Nanobody variants against bacterial ribosome-binding factor A

The starting design was a 112-residue nanobody (VHH) that lay across a helix, neighbouring strands and loops of bacterial ribosome-binding factor A, using both its CDRs and its framework. All structures and binding outcomes described here were computed, not measured.

Target sequence: MNGSIRTEKVAQTIRETLMNVLLRDVSDPRLSEVMVTDVKVSKDLHLARVYYDTRDGAALEEKKQKEIEKGLKSATPFLRRKIGEAMATKFTPDLRFERDTHSGEVAHLMSLMDQISHQDTSTSSEE

Starting design: EVQLVESGGGLVQAGGSLRLSCVASGITISNDWLAWYRQPPGNERDWVATIWGDRLYYADSVKGRFTVSRDNAKNTLYLQMNSLEPEDTATYYCWDKKRKIWGQGTLVTVSS

Predicted starting complex, target first:
């Protein structure tokens, strides 16, 4: 949990900056269906955890997940520069991208489907 | 042929409410990644809100005051703006990410 107003404001700035950049400024096709859902910043402001979701949600194939991860890694210098410009600070946090996997409805649906059906590893997203 | 047309802007007193519409033609917007932007006088366009399928995201400055919704039967995106402040004064645009098109904009002026 962020313990200060300063870290919350930094997280807000990062989230809005990244959402805008992903909507308009990133041309990498691997990132065309990626959106930022939340950002949490460490107390020392050196690390920003950036949570993202995709059009496929829980149904995202592993192959596509790997391509997204490569795209995010490739885009990180550009994204950090945009964040630095928005924050008007000398220091920009390192970015760690984490897929938003805590969708409660998806986890609940998968558990219910396991109890009703015993299909192979196939699962479906409620989204 | 493909168009986004905003409407519903106007003059409103601080604390008031306004609902903007963005009517799409030539495309179906039911699952598209659409966004509202606003351009305050003399400034760049700022992101306001996003809808993509059933996912909704808002800029922190409008969270709790603005609501995005979609009416698939009317092929229309809405922005409900409550508790308006003078800082919300801007031309509001809808944006279709897939096709990279803007609407013409609708002006909202909030007087103090």
């Amino acid at each position: 949990m962020n313990g200060s107003i300063r870290t919350e404001k930094v997280a807000q700035t990062i989230r809005e900056t990244l959402m805008n950049v992903l909507l308009r400024d990133v041309s990498d096709p691997r990132l065309s269906e990626v959106m930022v859902t939340d950002v949490k910043v460490s107390k020392d402001l050196h690390l920003a955890r950036v949570y993202y979701d995709t059009r496929d949600g829980a149904a995202l194939e592993e192959k596509k997940q790997k391509e997204i991860e490569k795209g995010l890694k490739s885009a990180t210098p550009f994204l950090r520069r945009k964040i630095g410009e928005a924050m008007a600070t000398k220091f920009t946090p390192d970015l760690r991208f984490e897929r938003d996997t805590h969708s409660g409805e998806v986890a609940h649906l998968m558990s219910l489907m396991d109890q009703i059906s015993h299909q192979d590893t196939s699962t479906s997203s409620e989204e | 042929e493909v168009q986004l047309v905003e409407s519903g802007g106007g003059l409103v007193q601080a604390g008031g409410s306004l609902r903007l519409s963005c009517v799409a033609s030539g495309i179906t917007i039911s699952n598209d990644w659409l966004a509202w932007y606003r351009q305050p006088p003399g400034n760049e366009r700022d992101w306001v809100a996003t809808i993509w399928g059933d996912r909704l995201y808002y800029a922190d400055s409008v969270k709790g005051r603005f609501t995005v919704s979609r009416d698939n039967a009317k092929n229309t995106l809405y922005l409900q703006m409550n508790s308006l402040e003078p800082e919300d004064t801007a031309t509001y645009y809808c944006w279709d990410k897939k096709r990279k098109i803007w609407g013409q904009g609708t002006l909202v002026t909030v007087s103090s």

Numbering is sequential along each chain, not an antibody scheme, and residues belong to the binder unless marked as the target's. On the helical side, Y37, W47, A59, D60, W95, K97 and W102 met the target stretch from Q12 to R24. On the strand and loop side, W33, W52 and Y57 gathered around target M35, while binder R55 formed a salt bridge with target D53. Each variant was made from, and compared with, the best design up to that point, called the working design.

1. Predicted affinity for Y57W: a decline from the starting design. The CDR2 tyrosine had rested against target M35 and T37. Tryptophan kept M35 but exchanged T37 for target M19, and binder R55 lost its hydrogen bond to the backbone of target R55. The larger ring may have unsettled the neighbouring contacts, and it was not kept.

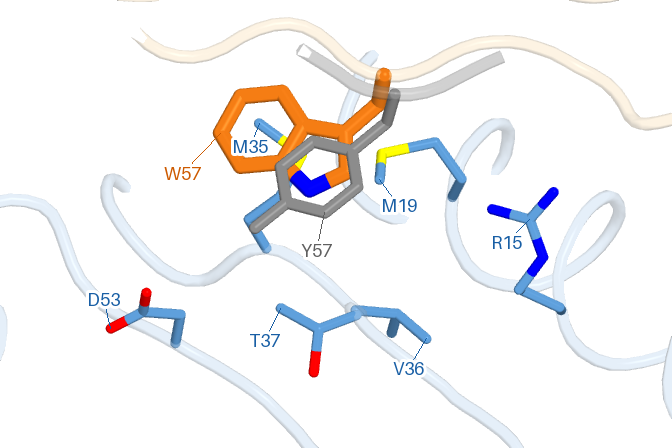
Y57W near target M19, M35 and T37, with the old side chain in gray, the new one in orange and target residues in blue. The close-ups each come from a single predicted structure, whose polar contacts are dashed; a bond that most other predictions lack is treated as absent in the text.

2. Owing to A59V, the complex was predicted to strengthen. Alanine and valine both lay against E16 on the target helix, so this CDR2 position gained no new partner. Valine's extra methyl groups may have covered the aliphatic part of the glutamate more fully. A59V entered the working design.

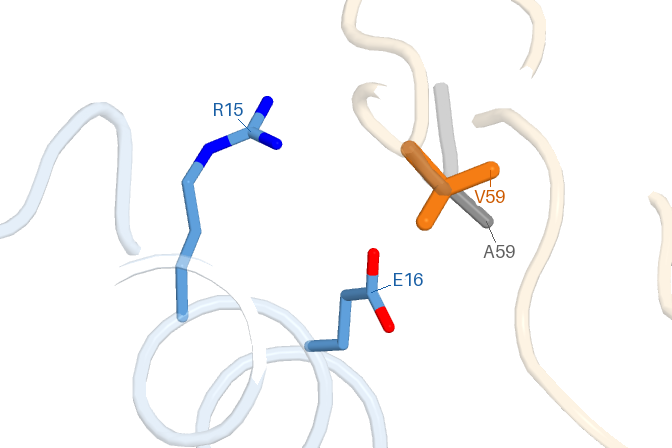
A59V beside target R15 and E16.

3. Modelled binding after W33I was better than that of the working design. The CDR1 tryptophan had touched target L23, E33, V34 and M35, whereas isoleucine touched only E33 and M35. Nearby, W52 gained contact with target T54, while A35 lost target L23 and Y57 lost target T37. A more compact hydrophobic side chain perhaps let the surfaces settle together better despite reaching fewer residues. W33I was carried forward alongside A59V.

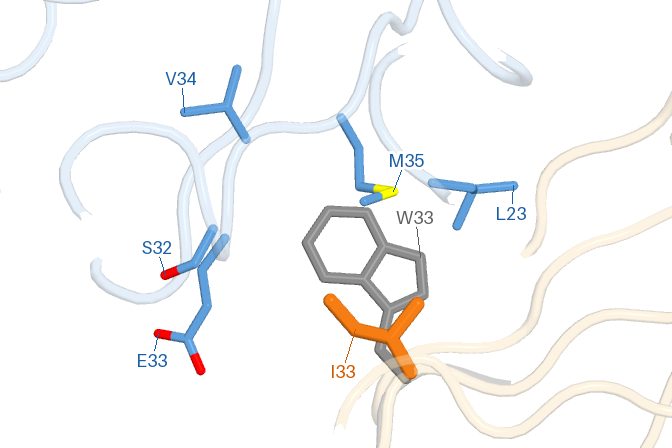
W33I among target L23, E33, V34 and M35.

4. For the Y57V variant, the predicted affinity declined. In the working design, Y57 spanned target M19 and M35, but valine reached only M35. T50 picked up M19, yet I33 lost M35 and binder R55 lost its hydrogen bond to the target T54 backbone. Valine seemed too short to stand in for the ring, so tyrosine stayed.

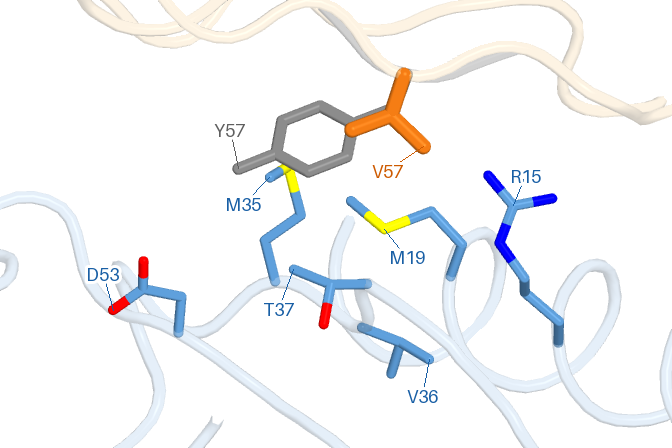
Y57V near target M19 and M35.

5. The N31D variant's predicted affinity probably stayed level with the working design. By this stage the CDR1 asparagine only grazed target R55. Aspartate hydrogen-bonded to that residue through the backbone but formed no salt bridge, which may be why the added charge brought no benefit. N31 was retained.

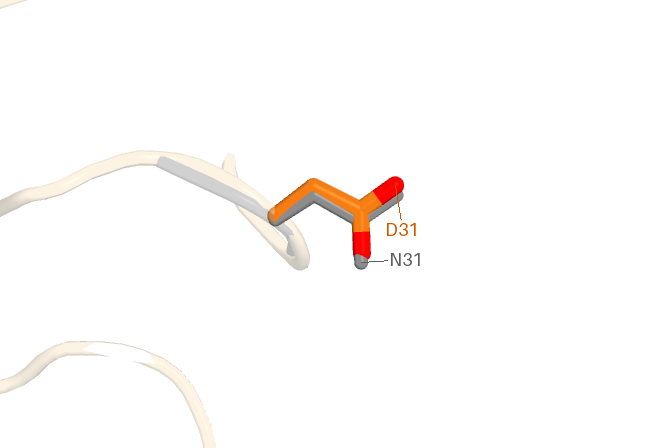
N31D, with the old binder laid onto the new pose and no target residue close enough to be drawn.

6. Predicted affinity for R55E: a steep decline from the working design. The CDR2 arginine had lain against target D53, formed a salt bridge with it and hydrogen-bonded to the backbone of target T54 and R55. Glutamate gave up all of this and put a negative charge next to D53. Repulsion probably compounded the lost bonds, and the substitution was dropped.

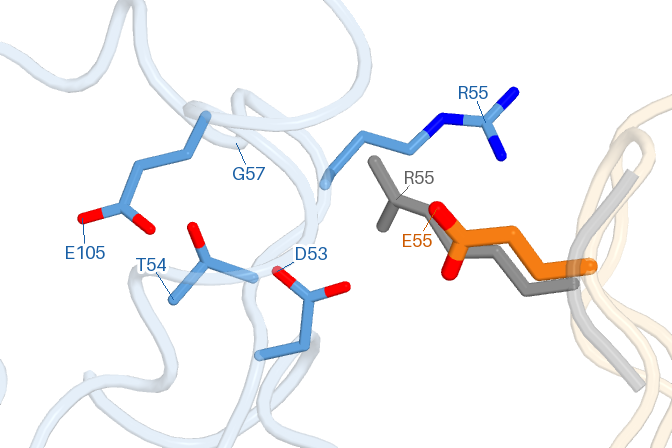
R55E beside target D53, T54 and R55.

7. With W95I, the complex was predicted to weaken sharply. The CDR3 tryptophan had lain against target R24, whereas isoleucine merely brushed target L23. Framework E44 and R45 took up polar contacts with that arginine, and the Y37 hydrogen bond moved to the backbone of target N20. These evidently did not replace a broad aromatic face, which suits arginine's long chain and flat, charged tip. W95 stayed.

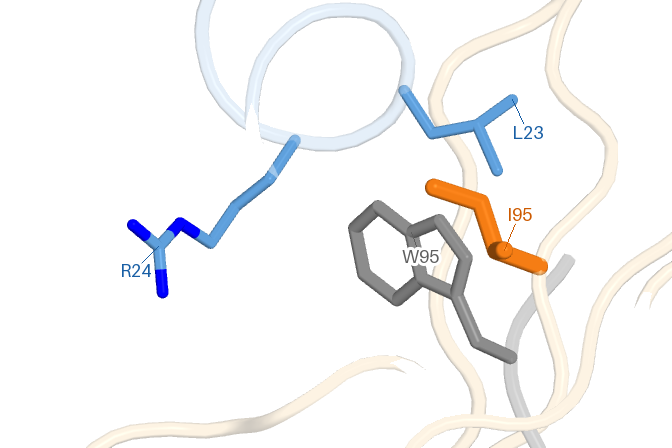
W95I near target L23 and R24.

8. Modelled binding after Y57M was worse than that of the working design. Methionine reached target M19 and M35, just as tyrosine had. However, I33 lost M35, and binder R55 gained contact with M35 while losing its bond to the target T54 backbone. A flexible chain may have supported these neighbours less well than the ring, and it was not adopted.

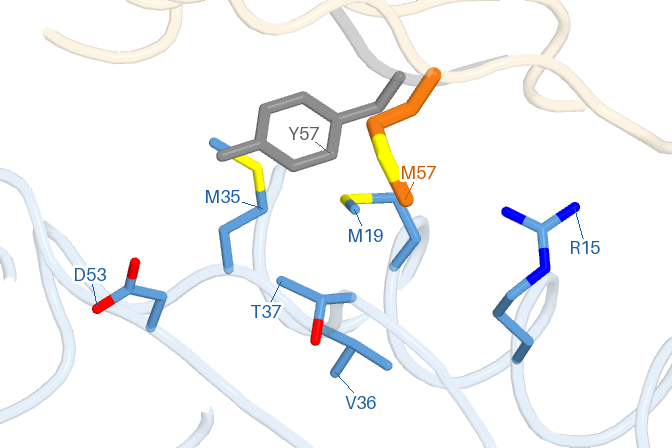
Y57M near target M19 and M35.

9. For the V59Y variant, the computed affinity fell. Tyrosine still touched target E16, as valine had, but framework W47 lost its contact with that glutamate. The ring was possibly too bulky for this spot against the helix, so valine remained.

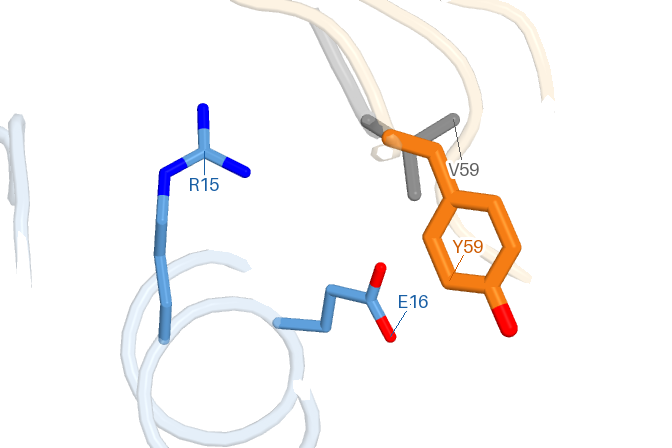
V59Y beside target R15 and E16.

10. The Y57N variant's predicted affinity probably sank below that of the working design. Asparagine kept target M19 and made hydrogen bonds to target R15 and the target V36 backbone, but no longer touched target M35. The new polar bonds apparently did not repay the loss of a ring across both methionines. Y57 was kept.

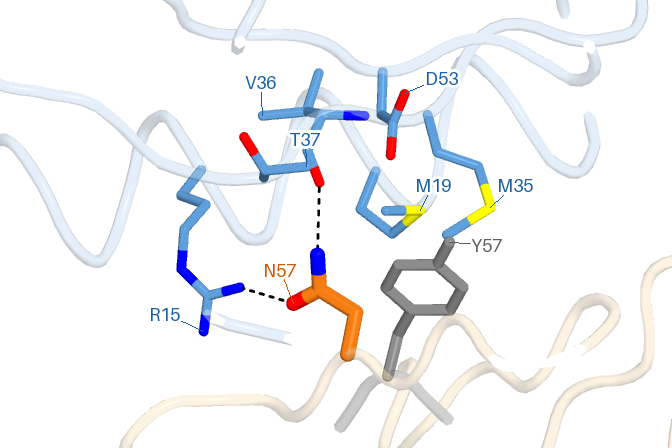
Y57N among target R15, M19, M35 and V36.

11. Predicted affinity for W52K: no real departure from the working design. The CDR2 tryptophan had covered target E33, M35, T54 and R55. Lysine kept E33 and M35, hydrogen-bonded to the backbone of target E33 and T54, and formed a salt bridge with target D53. Meanwhile, binder R55 lost its bond to T54, and Y57 moved from target M19 to D53. Polar gains seemed to balance the losses, and W52 stayed.

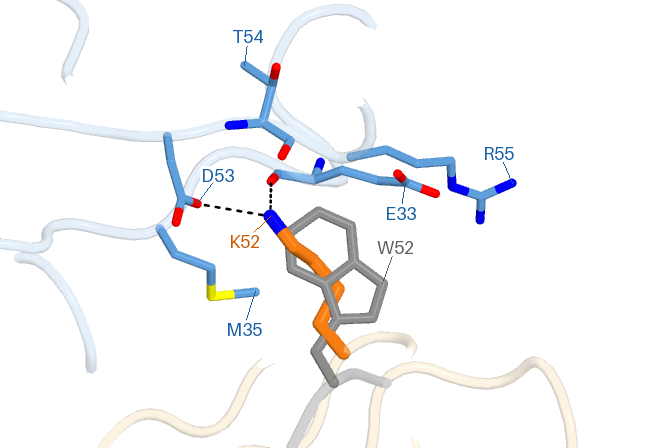
W52K among target E33, M35, D53, T54 and R55.

12. Owing to K97M, the modelled complex weakened. The CDR3 lysine had rested on target L23 and hydrogen-bonded to the backbone of target S32. Methionine touched both residues but had no amino group to donate that bond. This loss was a likely cause, although W47 also lost target E16 and D60 lost its hydrogen bond to target Q12. Lysine was retained.

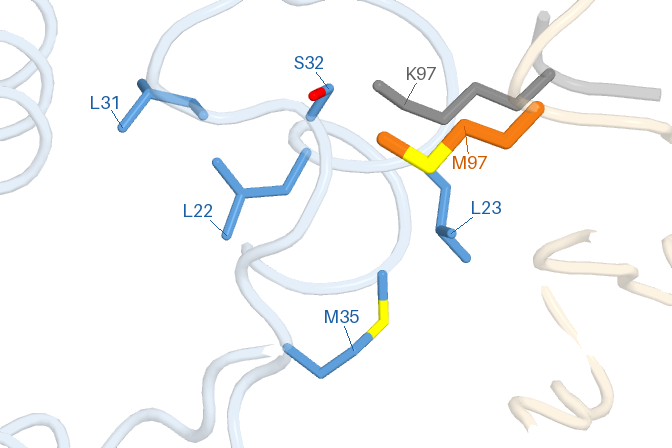
K97M near target L23 and S32.

13. Predicted binding after W95Q was far worse than that of the working design. Like isoleucine, glutamine gave up target R24 and only skimmed target L23. Y37 lost its hydrogen bond to target N20, and new backbone bonds from R45 and W47 did not appear to compensate. With a polar and an aliphatic replacement both costly, the ring itself was probably what mattered, and W95 remained.

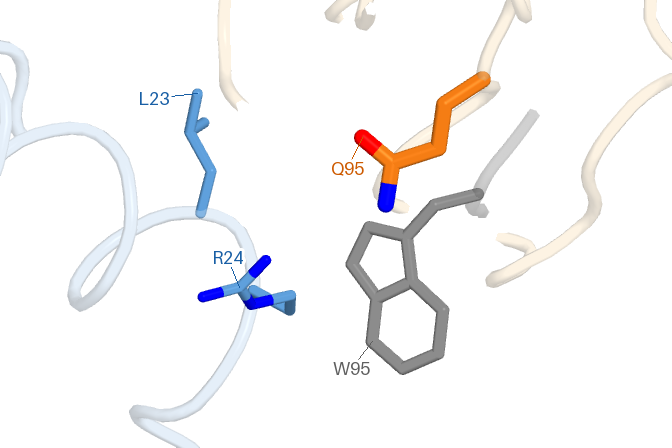
W95Q near target L23 and R24.

14. For the R55T variant, the expected affinity declined. Short, neutral threonine hardly reached target D53 and made neither the salt bridge nor the hydrogen bonds to the target backbone. The penalty was smaller than with glutamate, consistent with losing an attraction without adding a repulsion. Arginine stayed.

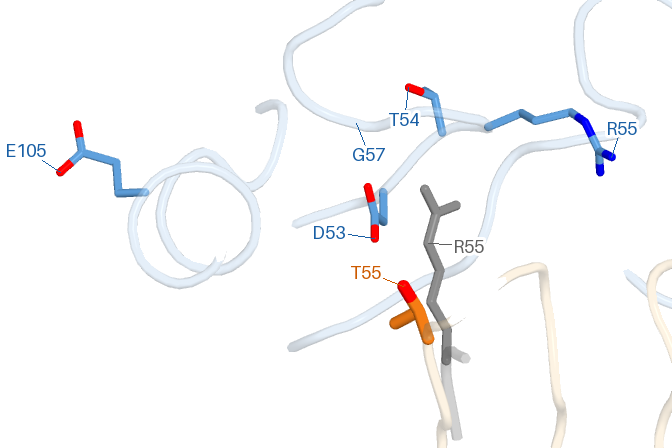
R55T beside target D53, T54 and R55.

15. The R55Y variant's predicted affinity probably sank far below that of the working design. Tyrosine abandoned target D53, T54 and R55 and touched target A107 instead. Size alone thus seemed no replacement for arginine's charge and hydrogen-bond donors, though the contacts did not explain why tyrosine fared worse than threonine. It was not carried forward.

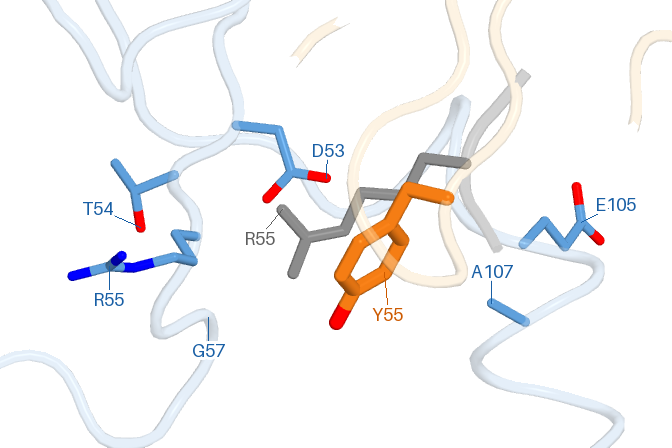
R55Y with target D53, T54, R55 and A107.

16. Predicted affinity for I33V: a decline from the working design. One carbon smaller than isoleucine, valine held target M35 but lost target E33. Farther away, W47 and D60 each lost a contact with target E16. Together with the tryptophan result, this suggested a narrow size preference, and isoleucine was kept.

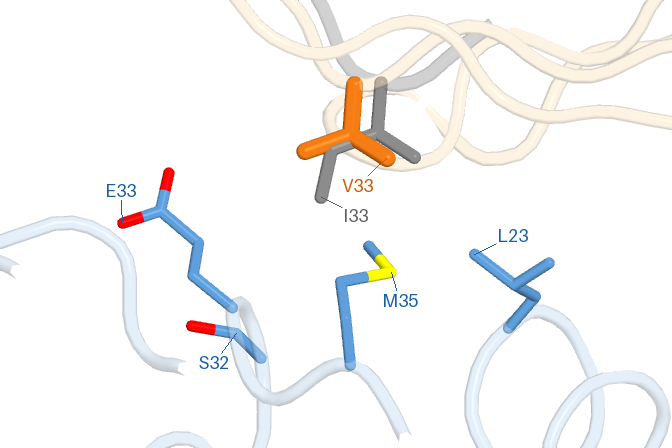
I33V near target E33 and M35.

17. With V59Q, the complex was predicted to hold about as well as before. Glutamine lay against target E16 as valine had, while D60 lost its hydrogen bond to target Q12. Since alanine and tyrosine both fared worse than valine, moderate size seemed to matter more here than polarity. V59 remained.

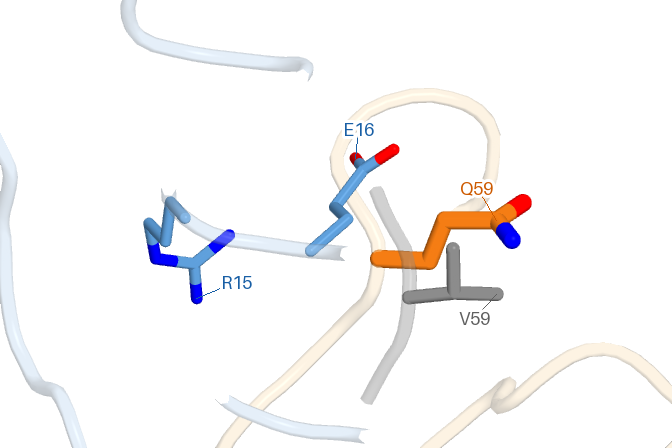
V59Q beside target R15 and E16.

The best design overall was W33I+A59V. It was predicted to bind far better than the starting design, and its interface was modelled with confidence.

Final design: EVQLVESGGGLVQAGGSLRLSCVASGITISNDILAWYRQPPGNERDWVATIWGDRLYYVDSVKGRFTVSRDNAKNTLYLQMNSLEPEDTATYYCWDKKRKIWGQGTLVTVSS

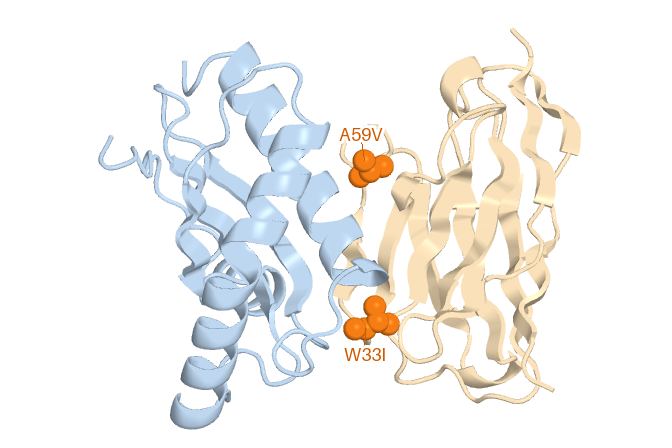
The whole final complex, with the target in pale blue, the binder in pale orange and the side chains that differ from the start as orange spheres.

For this target, the predictions favored above all a tryptophan at binder position 95 against target R24, and an arginine at position 55 paired with target D53 and the adjoining backbone. They also favored tyrosine at 57 across target M19 and M35, isoleucine at 33 against target E33 and M35, a medium-sized valine or glutamine at 59 over target E16, and lysine at 97 bonded to the target S32 backbone. Position 52 accepted tryptophan or lysine, and position 31 asparagine or aspartate. Framework Y37, W47, D60 and W102 lined the target helix but were never varied, so their preferences remained unknown.

The predictions most strongly disfavored removing the ring at 95 and placing glutamate or tyrosine at 55. They also went against threonine at 55, every tested replacement of Y57, tryptophan or valine at 33, alanine or tyrosine at 59, and methionine at 97.